Minibinder variants against the antirestriction protein of Desulfosarcina ovata

Target, the antirestriction protein: MSTLCPDYQGGYWTFYDLSNGGFYMAPRLEQALTVESFGWQCQVMLSADAAGLCDCLFAVGELAERSDSDWPIELYHNIRDYALAHPESDGIWKVID

Starting minibinder: MKKIKKIEIDEELEIDEEEDILSIEDLLELAESPEDKILFLAGLLQWYWVERGRRGGLKALFEAGREFFSEVREKIREKIEELRRKRKQ

Backbone model:
Amino acid sequence: MSTLCPDYQGGYWTFYDLSNGGFYMAPRLEQALTVESFGWQCQVMLSADAAGLCDCLFAVGELAERSDSDWPIELYHNIRDYALAHPESDGIWKVID
Amino acid sequence: MKKIKKIEIDEELEIDEEEDILSIEDLLELAESPEDKILFLAGLLQWYWVERGRRGGLKALFEAGREFFSEVREKIREKIEELRRKRKQ
Repeated sequence: MSTLCPDYQGGYWTFYDLSNGGFYMAPRLEQALTVESFGWQCQVMLSADAAGLCDCLFAVGELAERSDSDWPIELYHNIRDYALAHPESDGIWKVID
Repeated sequence: MKKIKKIEIDEELEIDEEEDILSIEDLLELAESPEDKILFLAGLLQWYWVERGRRGGLKALFEAGREFFSEVREKIREKIEELRRKRKQ
């Protein structure tokens, strides 16, 4: 069965549950996006999947900085481990570093 | 390795006002169940978007997500109200 939402124009997002305990979501867009790395002052072309990964890492990282719990730190690292093994890992790294 | 789930939410929401901003504690509680992981991430991304703003190339990502997050926001509010009721017991 289809594991992805085919309705592109509805703004639907796909949720990904990772085997290491992490999870993220990304929009269902067919075109690559230009993503800006604020820390590195560069631009990177990423798929919508990879861009969603970066967005989740920024958001979870911010939560981890504001929380006293270790759980957001664990989530961040679980997502990050997946992102660094991703086929687009070189681009993802430039965005999240 | 990853699993892919289809997400389909058909209710409209509006946020961007201070009274609709989720607390960090509420977000952490949303993540304690499988169904709440989706609401947790949707709420966290909305909170982050409000808190930090949007920049550069990620603008297209947030534009594509506007309708999705609007649709899921009511479910987030309902879940937060449920959690608040449980905490008052």

All structures and effects on binding were computed, not measured in experiments.

1. L41H/L58A/L61F was predicted to weaken binding greatly, and the starting design remained the running best. Binder Leu41, in helix 3, had rested against target Phe15, Phe23, Tyr24 and Met25. In helix 4, binder Leu58 had met target Val35, and binder Leu61 a patch including target Trp13, Pro27 and Leu33. The variant could not be placed reliably. A polar histidine probably suited the hydrophobic site poorly, though the other replacements may have contributed.

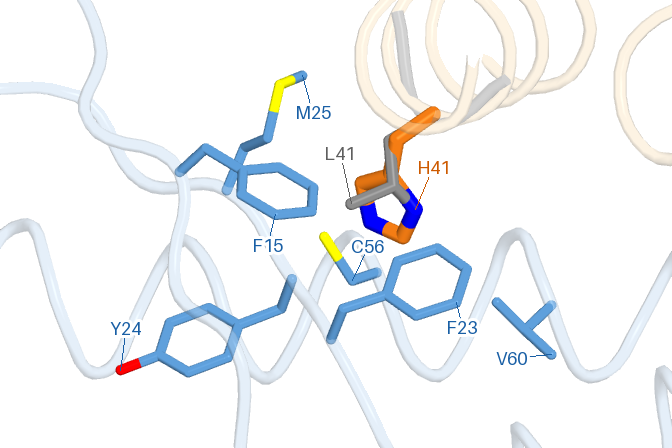
L41H near target Phe15, Phe23, Tyr24 and Met25, with the old side chain gray, the new one orange and target residues blue. Here and below, any dashes link polar atoms that lie close in one sampled model; only those that persist from model to model count as bonds in the text.

2. W47Q/L58K/F68Q was expected to hurt binding and was dropped. Binder Trp47 had lain against target Glu62 and Arg66, Leu58 against target Val35, and Phe68 against target Trp13 and Met25. The polar replacements kept none of these contacts, binder Gln68 only grazed target Tyr8, and the binder shifted. Lost nonpolar packing was the likely cost.

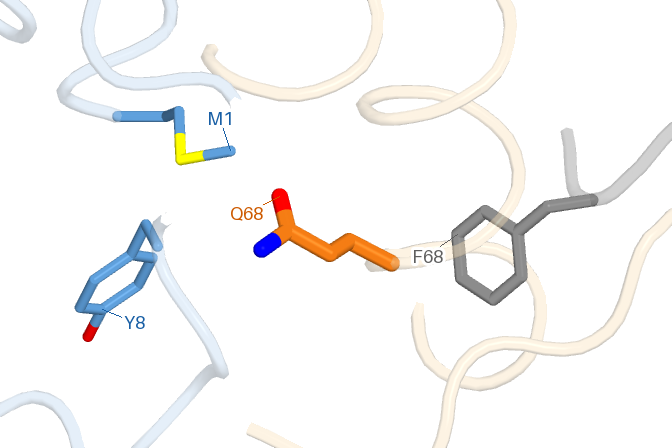
F68Q near target Met1 and Tyr8, with the old binder overlaid on the new pose.

3. With K6F/F40Y/G56R, predicted affinity decreased sharply, and the variant was discarded. No dependable bound structure emerged. Binder Phe40 had sat among target Phe23, Leu63 and Trp71, where an added hydroxyl may have been costly to bury. In the binder's loops, Lys6 had made no lasting contact and Gly56 had skimmed target Phe38, so a bulky arginine at 56 could also have interfered.

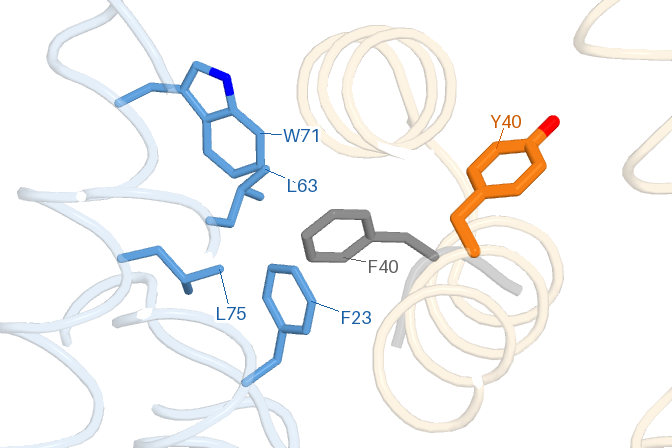
F40Y among target Phe23, Leu63, Trp71 and Leu75.

4. K37R/F68L was predicted to strengthen binding and became the running best. Binder Arg37 kept the lysine's packing against target Phe15 and Phe23 but lost its salt bridge to target Asp17. Binder Leu68 still met target Trp13 and Met25, while binder Ala64 gained contact with that tryptophan and binder Phe69 lost it. The smaller leucine may have let helix 4 settle differently, but neither replacement was tested alone.

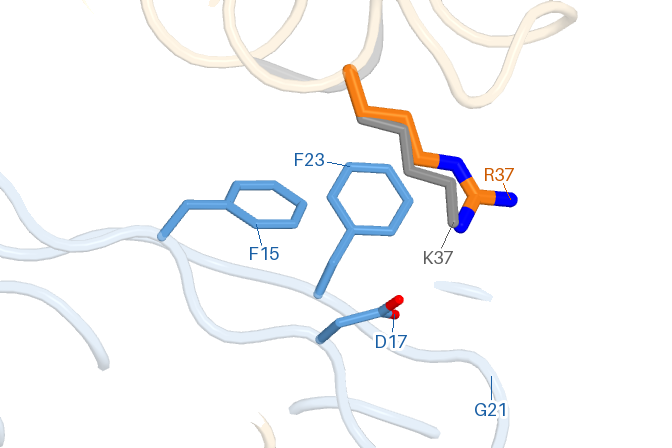
K37R beside target Phe15, Asp17 and Phe23.

5. I38L/W49F, both in helix 3, was predicted to diminish binding and was not kept. Binder Leu38 touched target Phe15 as the isoleucine had. Binder Trp49 had reached target Asp55, whereas the smaller phenylalanine found no stable partner. That loss could explain the result, as could repulsion from binder Arg52 coming close to target Arg66.

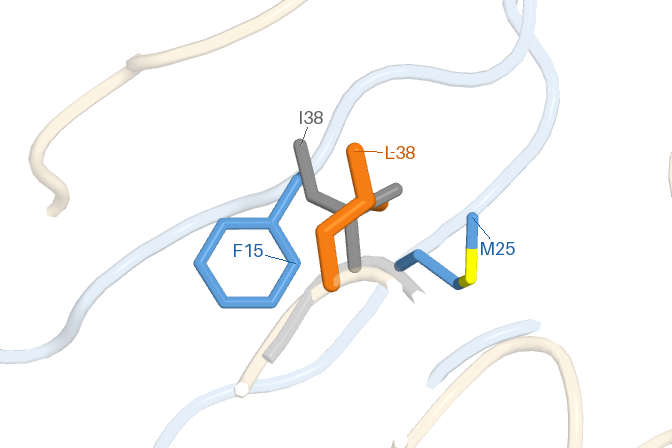
I38L beside target Phe15 and Met25.

6. Predicted affinity increased with E8P/I38V/G65W/E67K, and all four replacements were carried forward. Binder Gly65, in helix 4, had hardly reached target Trp13. Tryptophan there spread over target Met25, Ala26, Pro27 and Gly52 and hydrogen-bonded to target Asp55, plausibly supplying much of the gain by filling vacant space. Binder Val38 kept target Phe15 and added Trp13, binder Lys67 brushed target Tyr8, and binder Pro8 stayed off the interface.

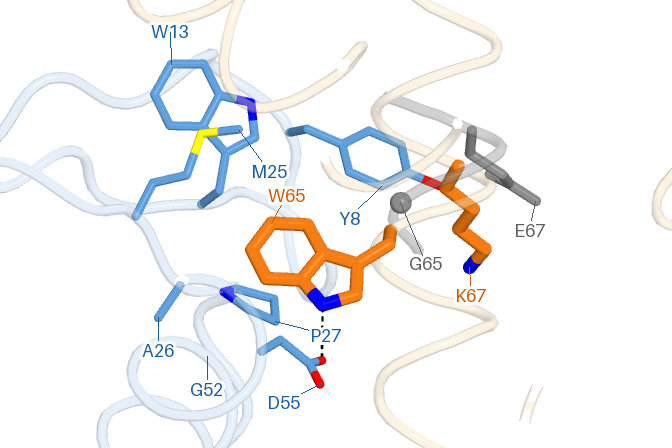
G65W and E67K with target Tyr8, Trp13, Met25, Pro27 and Asp55.

7. G57P/A60Y left predicted affinity about the same, so the running best stood. Both helix 4 positions had previously made only glancing contact. Binder Pro57 now met target Val35, Cys54, Asp55, Phe58 and Val95, and binder Tyr60 leaned on target Val35. The contacts did not explain why this extra packing brought no benefit.

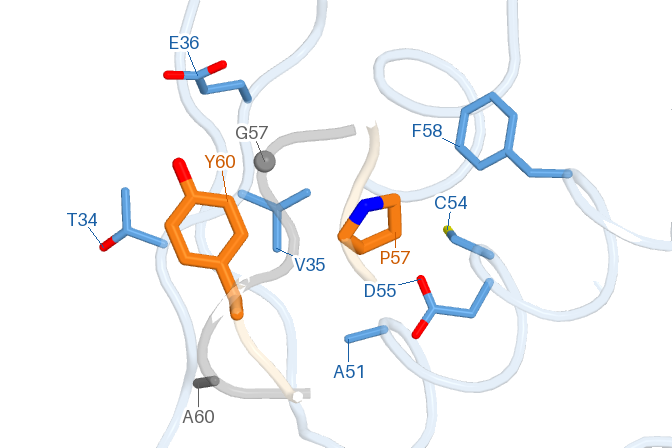
G57P and A60Y near target Val35, Cys54, Asp55 and Phe58, with the old binder overlaid on the new pose.

8. A31K/V38I/W65A was predicted to weaken binding and was set aside. Binder Lys31 still touched target Trp71, and binder Ile38 retained target Phe15. Binder Ala65 reached only target Trp13, giving up the tryptophan's broad packing and its hydrogen bond to target Asp55, and the binder moved. This supported a role for the large ring at 65 without isolating it.

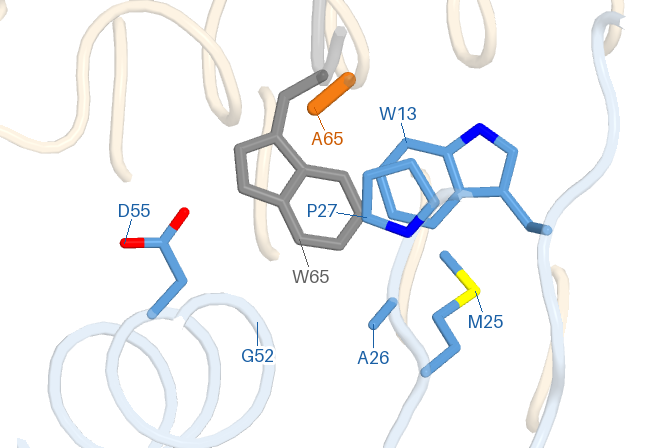
W65A with target Trp13, Met25, Pro27 and Asp55.

9. A31G/G57P/V72L was predicted to boost binding, making it the running best. Binder Gly31 largely withdrew from target Trp71, while binder Leu28 gained that contact and binder Leu27 reached target Leu63. Removing the methyl group perhaps let helix 2 seat more closely. Binder Pro57 met target Phe58 and Val95, and binder position 72 remained out of contact. Since proline had brought no net gain in variant 7, it could not simply be credited here.

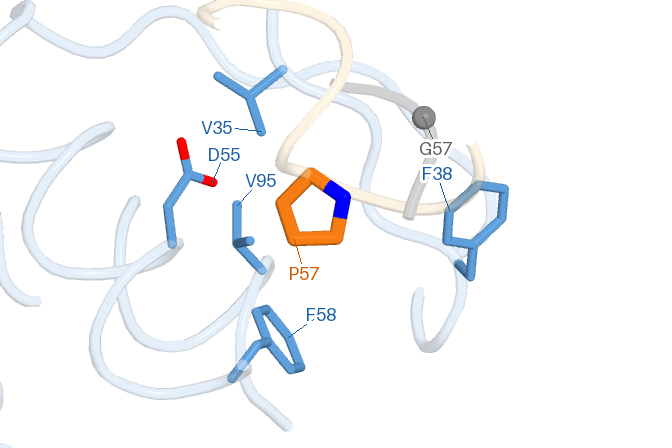
G57P near target Phe38, Phe58 and Val95, with the old binder overlaid on the new pose.

10. Predicted affinity decreased with M1Q/I9V/G56S, and these loop replacements were dropped. Binder positions 1 and 9 had no persistent target contact before or after, and Ser56 skimmed target Phe38 as glycine had. The cause was unclear and possibly indirect, since binder Val38, Leu45 and Trp65 lost contact with target Met25, Ala59 and Cys56, respectively.

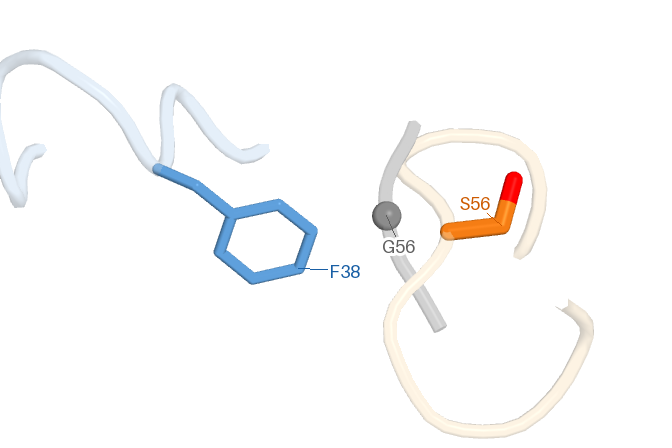
G56S beside target Phe38.

11. L45A/A60Y was expected to hurt binding, and the running best was retained. Binder Leu45, in helix 3, had fitted against Asp55, Cys56 and Ala59 on a target helix, which alanine was apparently too short to reach. Binder Tyr60 found no lasting partner. The binder shifted, and its Lys67 lost a salt bridge to target Asp7.

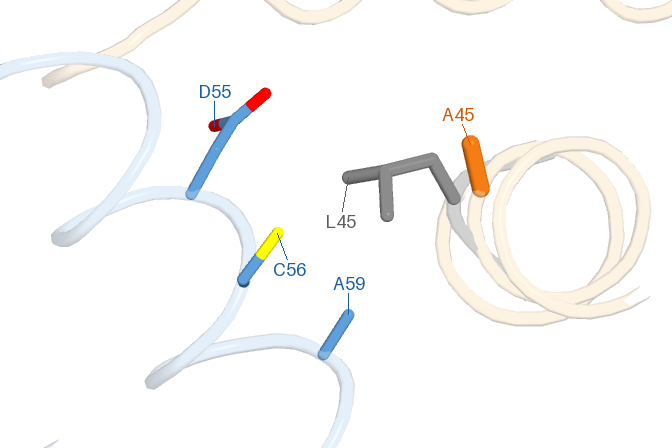
L45A facing target Asp55, Cys56 and Ala59.

12. M1Q/K3V made little difference to predicted binding and was not adopted. Both positions lay in the binder's N-terminal loop and engaged the target in neither form. The salt bridge from binder Lys67 to target Asp7 disappeared again, suggesting that it contributed little.

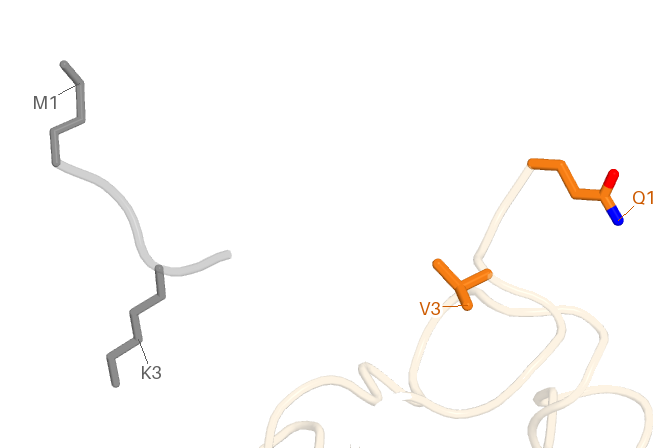
M1Q and K3V, with the old binder overlaid on the new pose and no target residue near enough to draw.

13. L41M/L44A/Y48R was predicted to diminish binding severely and was discarded. Binder Met41 kept target Phe23 and Met25 but traded Phe15 and Tyr24 for Cys56 and Val60. Binder Leu44 had covered target Ala59, Val60 and Leu63, whereas alanine scarcely reached the first of these. Binder Arg48 preserved the tyrosine's contacts and added a salt bridge to target Glu62, which apparently could not offset the disturbed hydrophobic face of helix 3.

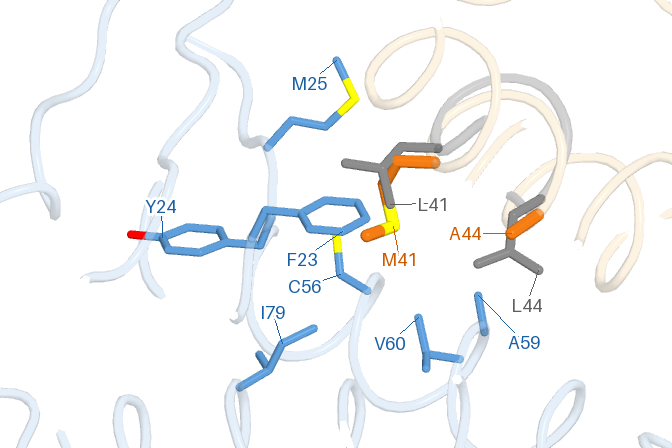
L41M and L44A with target Phe23, Tyr24, Met25, Ala59 and Val60.

14. A large decrease in predicted affinity followed I9V/W65N, and neither replacement was kept. In the running best, binder Trp65 lay against target Trp13, Met25 and Cys56 and hydrogen-bonded to target Asp55. The small, polar asparagine only brushed target Trp13. The binder shifted and lost helix 2 contacts, although its Val9 reached target Tyr12. Losing the ring was the likeliest cause, but I9V had also been part of unfavorable variant 10.

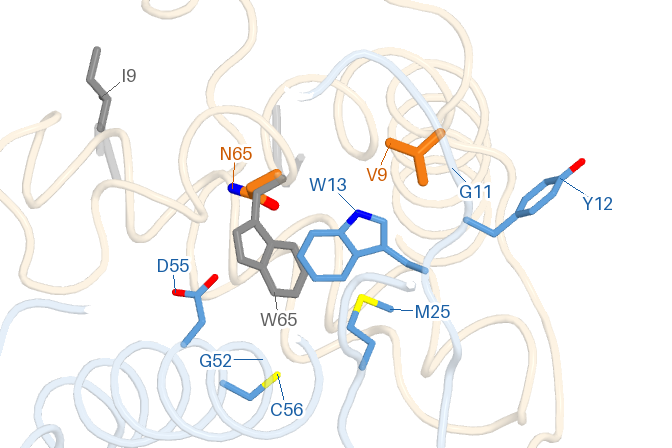
W65N and I9V with target Tyr12, Trp13, Met25, Asp55 and Cys56.

15. I24Y/L28F/R52M/A60N was expected to hurt binding badly and was rejected. In helix 2, binder Tyr24 kept target Leu63 and Arg66 and added a hydrogen bond to the latter's backbone, while binder Phe28 kept most of the leucine's partners but lost target Ser69. Binder Met52 touched target Arg66 in place of the former salt bridge to target Glu62, and binder Asn60 made no stable contact. The lost charge pair or crowding by the larger rings may have been responsible.

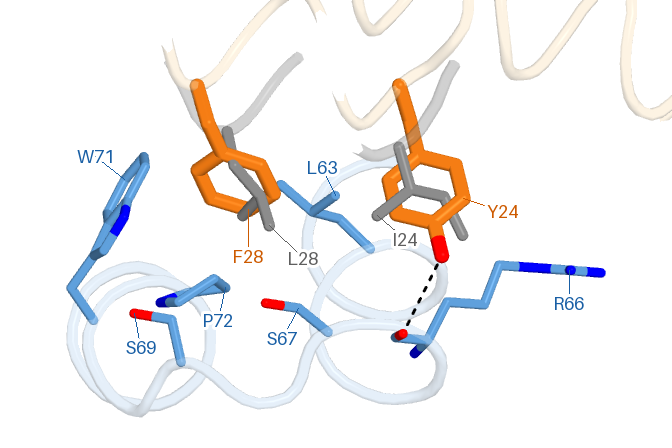
L28F and I24Y with target Leu63, Arg66, Ser69 and Trp71.

16. With R37K/F40W/P57G, predicted affinity was essentially unchanged, and the running best stayed. Binder Lys37 regained the salt bridge to target Asp17. Binder Trp40 held the phenylalanine's contacts and extended to target Leu75, while binder Gly57 gave up target Phe58 and Val95. Either gains and losses cancelled or each replacement mattered little.

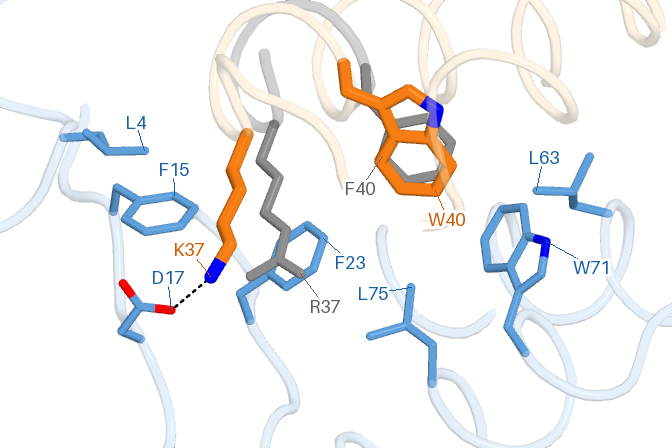
F40W and R37K with target Phe15, Asp17, Phe23, Trp71 and Leu75.

The overall best was variant 9, which carried E8P/A31G/K37R/I38V/G57P/G65W/E67K/F68L/V72L and was predicted to bind far better than the starting design, with a confidently modelled interface.

Final sequence: MKKIKKIPIDEELEIDEEEDILSIEDLLELGESPEDRVLFLAGLLQWYWVERGRRGPLKALFEAWRKLFSELREKIREKIEELRRKRKQ

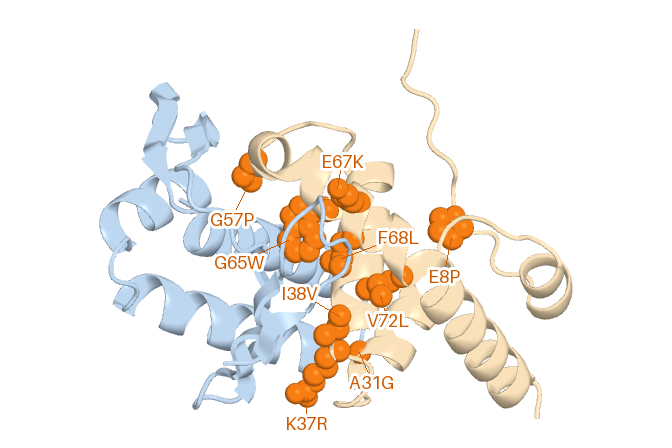
The final complex, with the target pale blue, the binder pale orange and side chains that differ from the start as orange spheres.

The predictions favored a hydrophobic face on binder helix 3, with Leu41 against target Phe15, Phe23, Tyr24 and Met25, and Leu44 and Leu45 along the target helix from Asp55 to Leu63. Phenylalanine or tryptophan appeared acceptable at binder position 40, and lysine or arginine at 37. Binder Trp47 and Tyr48 flanked this face, together with salt bridges from binder Glu51 to target Arg66 and from binder Arg52 to target Glu62.

On binder helix 4, the predictions most consistently favored Trp65, whose ring covered target Met25 and hydrogen-bonded to target Asp55, supported by binder Leu61 and Leu68. On helix 2, they favored aliphatic Ile24, Leu27 and Leu28 around target Leu63, with binder Gly31 near target Trp71.

Disfavored variants shortened the binder's central leucines, removed Trp65, added polar groups at 40, 41, 47 or 68, or put aromatic rings at 24 and 28, although each such replacement came with others. An extra salt bridge or hydrogen bond was not predicted to rescue binding when hydrophobic packing was lost.